Interface mutations in a nanobody modelled against bacterial phosphoglycolate phosphatase

Target, phosphoglycolate phosphatase: MIRNILFDFDGVILDSMKIKGDGFVELFKAYPERERNELEKYHYANGGVSRFAKIRYFFTHLIHQEISETEVECLANRFGEIIAQKLFDPANLIPETVAFIEHHCAHYNCHIVSGAEERELKNLCNHFKIDHYFKSIHGSPTPKPELVRAVLEHNHYHQDDTILIGDSINDYHAAQANGIRFYGYNNGELKPFGCYLESFNGFRP

Starting nanobody (VHH): QVQLQESGGGLVQPGGSLRLSCAASGSIANFLFMGWYRQPPGKQREWVATIFRDGTINYADSVKGRFAISRDNAKNTVYLQMNDLKPEDTAVYYCNALVGGRYSWGQGTQVTVSS

This is the structural model for those sequences.
């Protein structure tokens, strides 16, 4: 009997992957087009990876330049500024997900575990008036496998009663690392990796 | 599905005011939110203001202090009071709502701010 549901945010609750992809391209507009396009590909392949890790990836793997942690933080903040106006638009909410959570949050223990930056994530949930549906909300820079583990341990949840719903392979890996069932959503490439949720309509785990 | 109909658009000079109305075909007390969007000529649609079921209101930075969203649950209507209008406020204004896991959009009303 499923009692606990961990939700990814980007691509599951908020239709934000394109906004963030465009934000990375804009952040690095002064850099060569090839490397920007490779970062954009990396972003879509790694939806559960934080902006901090993606910025480090760009410098270390794509343009092969050193970057300090202070510079990473500065760019991460600038990334947040670039995307904020589009990100805070209520029409970005994925309606079937929000309807499911609203209808079922009294029955399930709902949590967010996300690669999104934690302060921004909490501000978005407060802005959209969805924060009260969740027992807790967790984001980056803490990696998702660690966030999942912390939710399970802090709440004394049983693995067999807990699922993770996500739109990226990184969500599958976080579920696997913690021994919980994974449901892929909003990304057909996830169908081979366990259960796949075509729609929240009628979903009763 | 809820139907939404905007009204109150028109031509106004800079510094002027307009009040838009959005009438819904159902009880708006149950909507998760209702809001206003606008599409300037040749540009993408952009968010303007939202009123949530609990009465909380959020505005886009560009209209804060000049625009006011309100609602009348008895009339199933949401309003947008637009003051100190500027040429950049010229757009088609759309009402939307989130209810029952669906978005509903109105057909839009034109606002033109021109000297």
């Amino acid at each position: 009997m499923i009692r606990n549901i961990l939700f990814d945010f980007d691509g599951v609750i908020l239709d934000s992957m394109k906004i963030k992809g465009d934000g990375f391209v804009e952040l690095f507009k002064a850099y060569p087009e090839r490397e920007r396009n490779e970062l954009e590909k990396y972003h879509y392949a790694n939806g559960g990876v934080s902006r901090f890790a993606k910025i480090r990836y760009f410098f270390t793997h794509l343009i092969h330049q050193e970057i300090s942690e202070t510079e990473v933080e500065c760019l991460a903040n600038r990334f947040g500024e670039i995307i904020a106006q589009k990100l805070f638009d209520p029409a970005n909410l994925i309606p079937e997900t929000v309807a499911f959570i609203e209808h079922h949050c009294a029955h399930y223990n709902c949590h967010i575990v996300s690669g999104a930056e934690e302060r921004e994530l909490k501000n978005l949930c407060n802005h959209f008036k969805i924060d009260h549906y969740f027992k807790s909300i967790h984001g980056s820079p803490t990696p998702k496998p660690e966030l999942v583990r912390a939710v399970l341990e802090h709440n004394h949840y049983h693995q067999d009663d807990t699922i993770l719903i996500g739109d990226s392979i990184n969500d599958y890996h976080a579920a696997q690392a913690n021994g919980i069932r994974f449901y892929g959503y909003n990304n057909g490439e996830l169908k081979p990796f366990g259960c796949y949720l075509e729609s929240f309509n009628g979903f009763r785990p | 599905q809820v139907q939404l109909q905007e009204s109150g658009g028109g031509l106004v000079q800079p510094g002027g005011s307009l009040r838009l109305s959005c009438a819904a075909s159902g009880s708006i007390a149950n909507f998760l939110f209702m809001g206003w969007y606008r599409q300037p000529p040749g540009k993408q649609r952009e968010w303007v203001a939202t009123i949530f079921r609990d009465g909380t209101i959020n505005y886009a930075d560009s209209v804060k202090g000049r625009f006011a969203i309100s609602r009348d649950n008895a009339k199933n209507t949401v309003y947008l009071q637009m003051n100190d209008l500027k040429p950049e406020d010229t757009a088609v204004y759309y009402c939307n709502a989130l209810v029952g896991g669906r978005y509903s959009w109105g057909q839009g009303t034109q606002v033109t701010v021109s000297s």

The site comprised helical target residues, including P90, A91, P95, E102, H127 and F128, together with the loop residues D89, L93 and K129. The nanobody met it with its CDR loops and with the framework residues Y37 and W47. Numbering is sequential along each chain and follows no antibody scheme. All structures and binding outcomes described here were computed, not measured. Each candidate carried a pair of nanobody mutations and was compared with the parent sequence, the best design up to that point.

1. The mutations N58->L (CDR2) and G101->L (CDR3) were predicted to be strongly affinity-reducing. No reliable complex was obtained. In the parent, N58 lay against target H127 and hydrogen-bonded to its backbone, which a leucine side chain cannot do. G101 grazed target P95, E96 and A99, where added bulk may have been hard to accommodate.

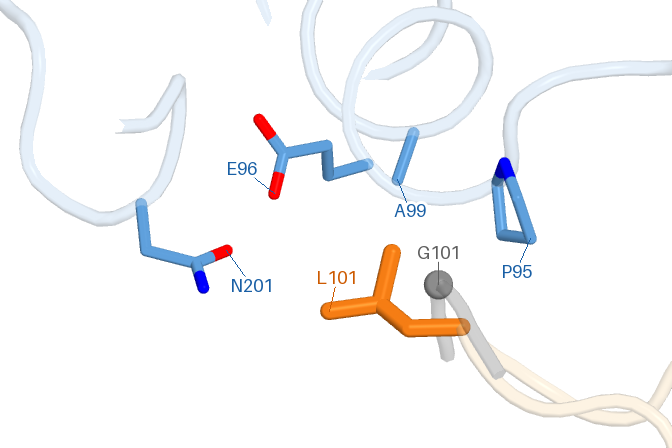
G101->L beside target P95, E96, A99 and N201, with the old side chain gray, the new one orange and target residues blue. Each close-up shows one of several predicted models, with close polar atoms joined by dashes; the text counts only contacts that most of the models share.

2. For the CDR2 variant with T50->E and F52->L, the computed strength of binding shrank sharply. Its placement on the target was uncertain. Glutamate introduced a charge where T50 had lightly touched the nonpolar target P90, while leucine removed the ring that had rested on target F128 and K129. Either could have been costly.

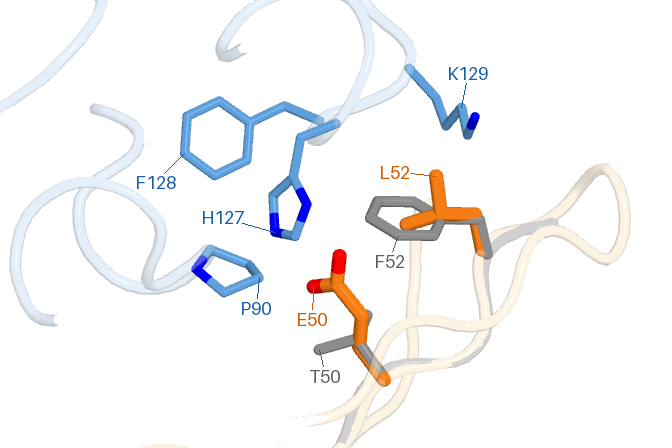
F52->L and T50->E overlaid on the parent pose, with target P90, H127, F128 and K129.

3. Relative to the parent sequence, R53->M (CDR2) with R102->N (CDR3) greatly weakened the modelled association. No convincing pose emerged. Nanobody R53 had formed a salt bridge with target E102, which neutral methionine cannot reproduce. Since nanobody R102 had only brushed target P95, the lost bridge was the likelier cause, although the mutations were not separated.

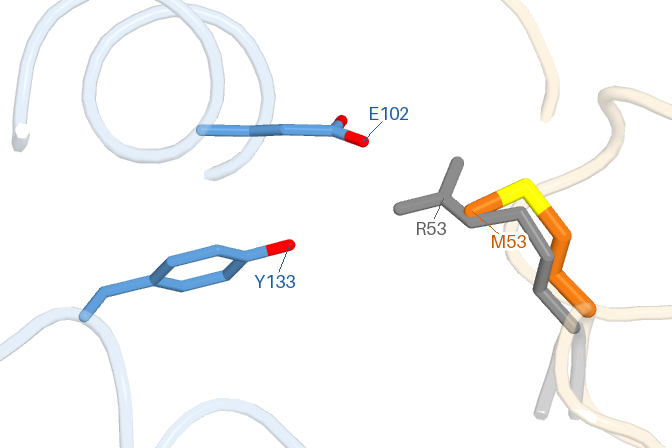
R53->M with target E102 and Y133.

4. With F52->T and N58->Y, both in CDR2, the predicted outcome was a large loss of affinity. The complex could not be placed with confidence. Threonine offered little surface to replace the phenyl ring against target F128 and K129, and tyrosine was probably too long to reproduce the asparagine's bond to the backbone of target H127.

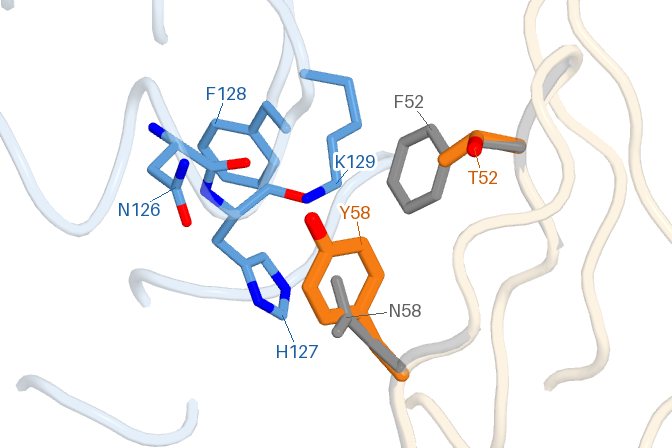
N58->Y and F52->T overlaid on the parent pose, with target N126, H127, F128 and K129.

5. The mutations F33->L (CDR1) and Y103->F (CDR3) were predicted to be strongly affinity-enhancing. Y103 had hydrogen-bonded to the backbone of target P90, A91 and L93 while packing against A91 and P95. F103 gave up those bonds but kept the packing and extended it to L93. At position 33, firm contact with target P90 became a light touch on P90 and L93. A plain ring may have suited this nonpolar patch, or the smaller leucine may have eased the fit, but neither was tested alone. This candidate became the parent sequence.

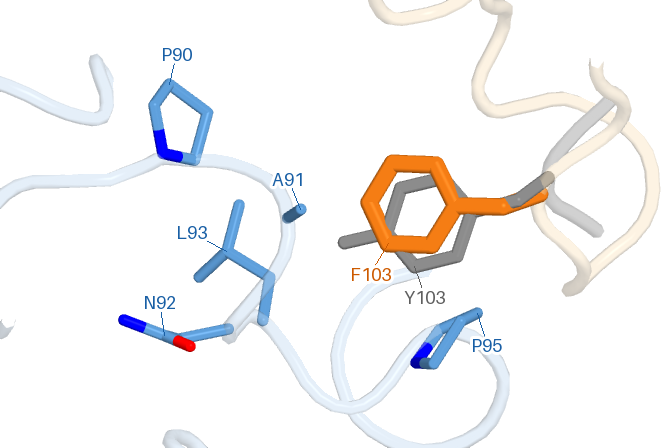
Y103->F with target P90, A91, N92, L93 and P95.

6. For the variant with T50->F (CDR2) and F103->W (CDR3), the computed strength of binding fell. F50 pressed on target P90, which threonine had only skimmed. W103 packed against target P90, A91 and P95 and hydrogen-bonded to the backbone of A91 and L93, though it no longer packed against L93. These largely added contacts did not explain the decline; crowding around P90 was one possibility.

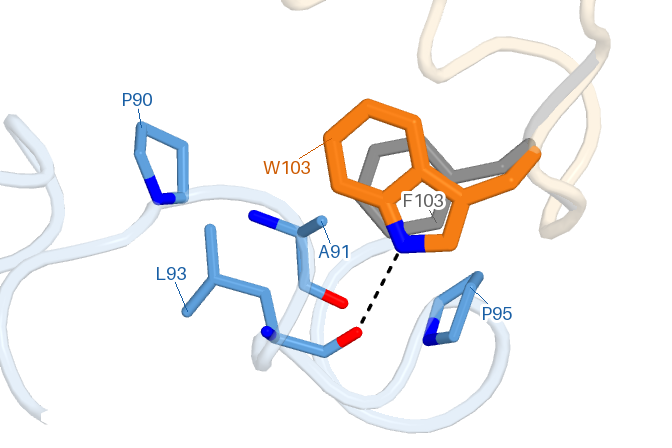
F103->W with target P90, A91, L93 and P95.

7. Relative to the parent sequence, N58->H (CDR2) with L98->Y (CDR3) greatly weakened the modelled association. No dependable pose was found. In this parent, N58 hydrogen-bonded to both the backbone and side chain of target H127, a geometry that an imidazole might not match. L98 had rested on target P95, where tyrosine may have been too large.

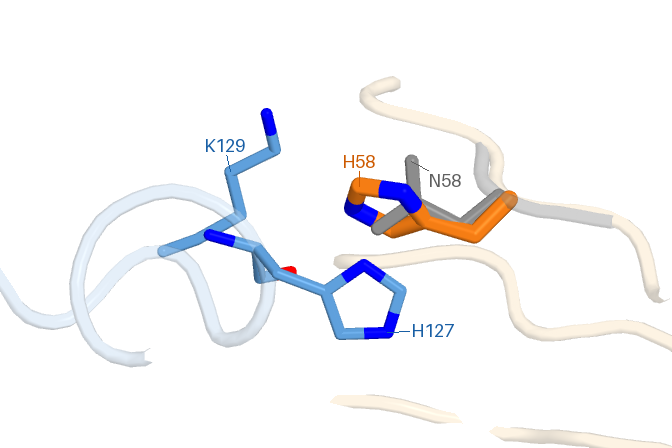
N58->H overlaid on the parent pose, with target H127 and K129.

8. With T50->Y and N58->S, both in CDR2, the predicted outcome was a loss of affinity. Tyrosine made firmer contact with target P90 than threonine had. Serine, although polar, was apparently too short to retain the hydrogen bonds to target H127 and made only glancing contact with it. As in candidate 6, an aromatic residue against P90 brought no net benefit.

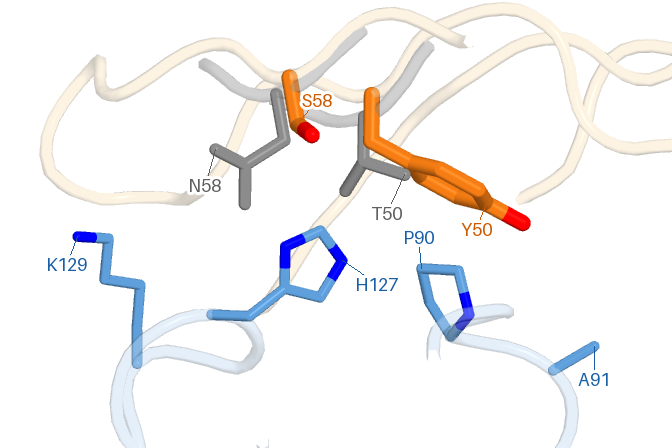
N58->S and T50->Y with target P90, A91, H127 and K129.

9. The mutations T50->W (CDR2) and G101->Y (CDR3) were predicted to be strongly affinity-reducing. The binding geometry was left unresolved. Both replaced small residues that lay close to the target, T50 beside P90 and G101 beside P95, E96 and A99. The large rings may have prevented the surfaces from meeting as before.

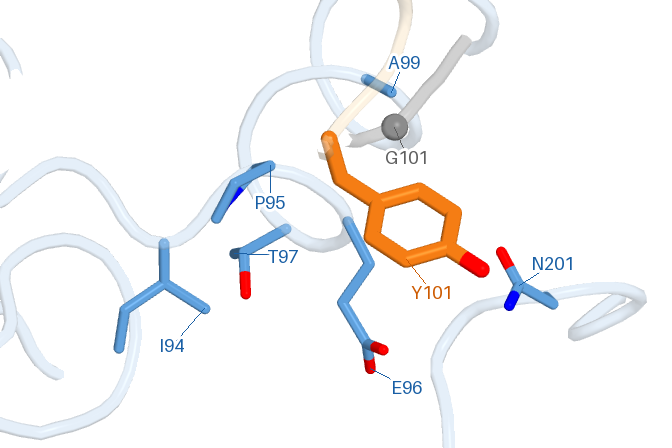
G101->Y overlaid on the parent pose, with target I94, P95, E96, T97, A99 and N201.

10. For the variant with L33->V (CDR1) and T56->I (CDR2), the computed strength of binding dropped steeply. No credible complex resulted. L33 had only brushed target P90 and L93, and T56 target K129, so lost contacts hardly accounted for the effect. Valine might have altered the shape of CDR1, while isoleucine removed a hydroxyl near the charged lysine.

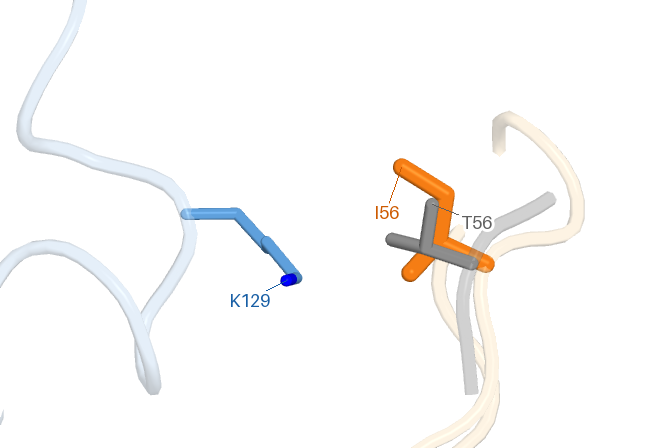
T56->I with target K129.

11. Relative to the parent sequence, T56->S (CDR2) with V99->G (CDR3) strengthened the modelled association. The contacts did not show why. Serine touched target K129 as lightly as threonine had, and nanobody position 99 made no consistent contact before or after. Glycine may have let CDR3 settle more favorably, but its contribution was not isolated. This candidate became the parent sequence.

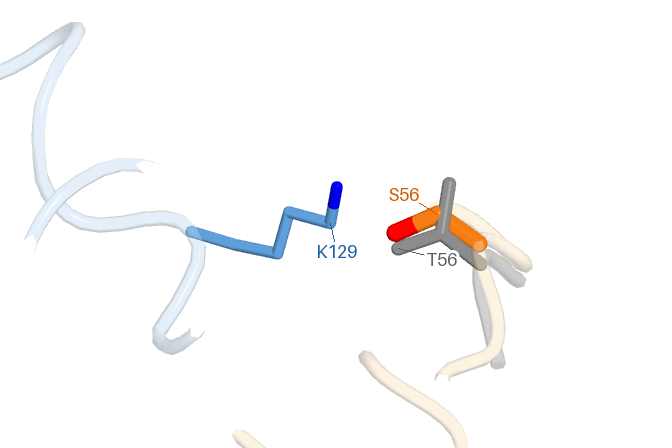
T56->S with target K129.

12. With N58->Y (CDR2) and G101->W (CDR3), the predicted outcome was a large loss of affinity. Y58 packed against target H127 and K129 and hydrogen-bonded to K129, but lost the bond to the H127 backbone. W101 spread over target E96, A99, F100, F200 and N201, well beyond the reach of glycine. The pose shifted, and framework W47 and W105 lost their packing against target H127 and A91, respectively. The new contacts thus seemed to come at the expense of the established fit.

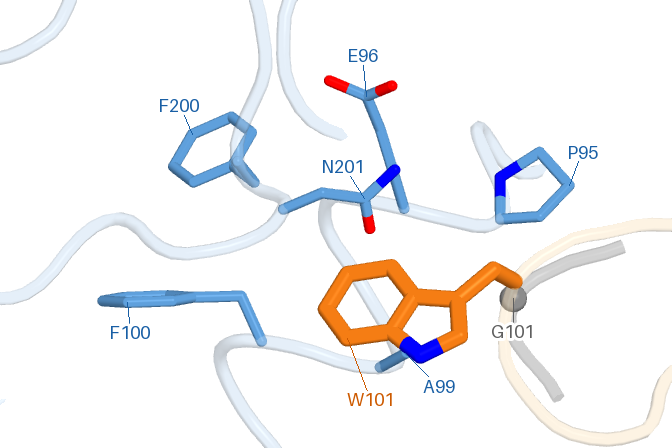
G101->W with target P95, E96, A99, F100, F200 and N201.

13. The mutations F52->L (CDR2) and F103->L (CDR3) were predicted to be strongly affinity-reducing. No pose could be assigned reliably. F52 had covered target F128 and K129, and F103 target A91, L93 and P95. Leucine preserved hydrophobicity at both positions, suggesting that ring size or flatness mattered at one or both.

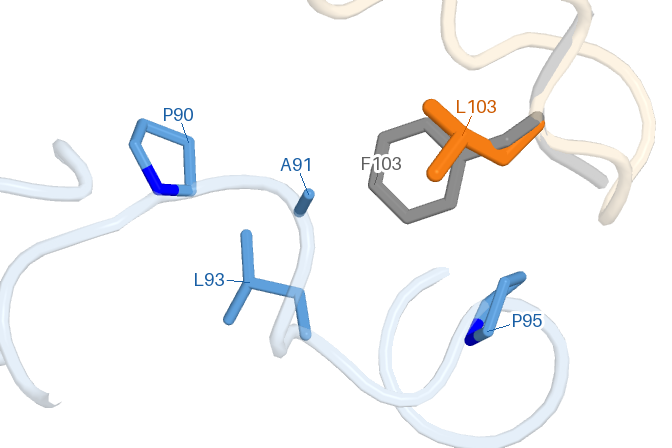
F103->L overlaid on the parent pose, with target P90, A91, L93 and P95.

14. For the CDR1 variant with L32->T and L33->P, the computed strength of binding shrank markedly. L32 had packed against target E102, whereas threonine made no lasting contact. P33 still grazed target P90 but no longer L93, and it may also have distorted the loop backbone. New packing between nanobody T50 and target P90 did not compensate.

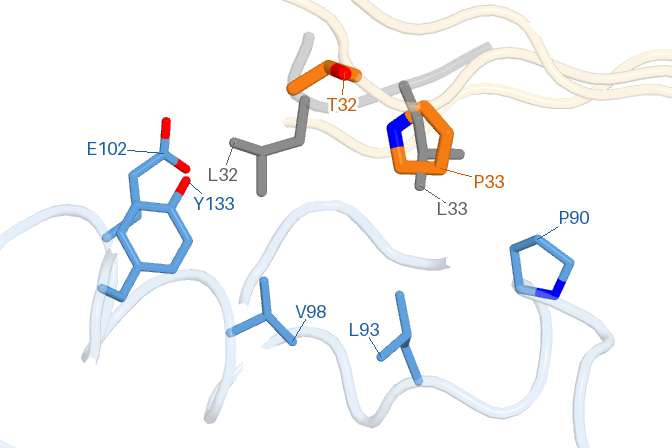
L32->T and L33->P with target P90, L93, V98, E102 and Y133.

15. Relative to the parent sequence, R53->G (CDR2) with F103->Y (CDR3) greatly weakened the modelled association. Glycine abolished the salt bridge with target E102. Y103 regained hydrogen bonds to the backbone of target P90 and L93 and stayed against A91 and P95, but lost the packing on L93. The result agreed with both candidates 3 and 5, without separating the roles of the two positions.

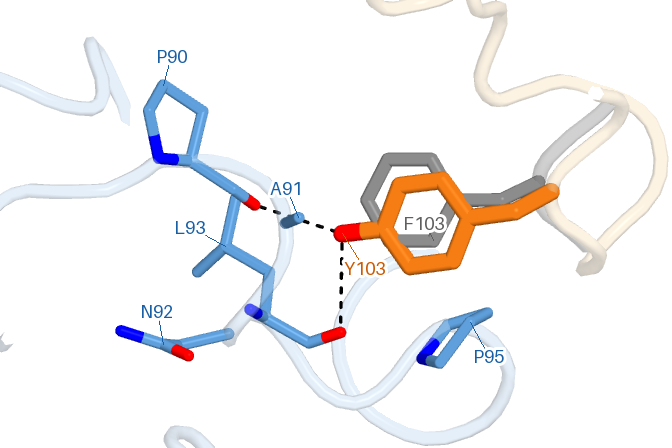
F103->Y with target P90, A91, N92, L93 and P95.

The best design was candidate 11, which carried F33->L, T56->S, V99->G and Y103->F. Its interface was modelled with confidence, and it was predicted to bind far more strongly than the starting nanobody.

Final nanobody: QVQLQESGGGLVQPGGSLRLSCAASGSIANFLLMGWYRQPPGKQREWVATIFRDGSINYADSVKGRFAISRDNAKNTVYLQMNDLKPEDTAVYYCNALGGGRFSWGQGTQVTVSS

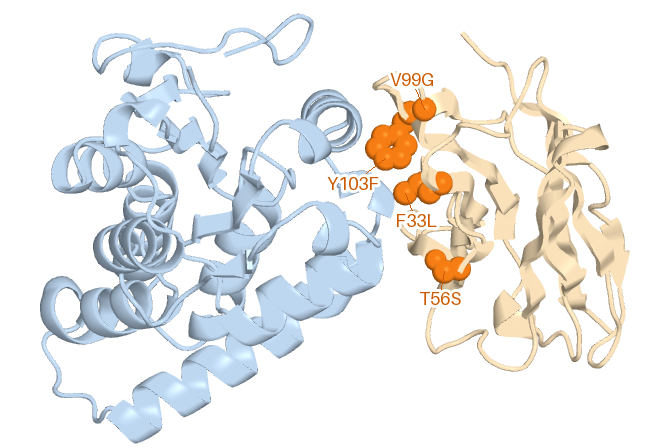
The whole final complex, with the target pale blue, the nanobody pale orange and the side chains that differ from the start as orange spheres.

Because mutations came in pairs, preferences at single positions remained inferences. The predictions favored a nonpolar cover for target A91, L93 and P95, supplied by nanobody F103 with L98 and W105 alongside. Rings at position 103 that added backbone hydrogen bonds showed no advantage. In CDR2, the predictions favored an aromatic F52 against target F128 and K129, a positive R53 opposite target E102, and the amide of N58 at the backbone of target H127; every candidate that replaced one of these fared worse. Nanobody L32 also packed against target E102. The framework, never mutated, contributed Y37, hydrogen-bonded to target D89 and the A91 backbone, and W47, lying on target P90 and H127.

Around these anchors, the predictions favored leucine at nanobody position 33 and small residues at 50, 56, 99 and 101. They disfavored charge or bulk at 50, large side chains at 101, and valine or proline at 33. On this target, added contact surface was not expected to help when it disturbed the existing fit.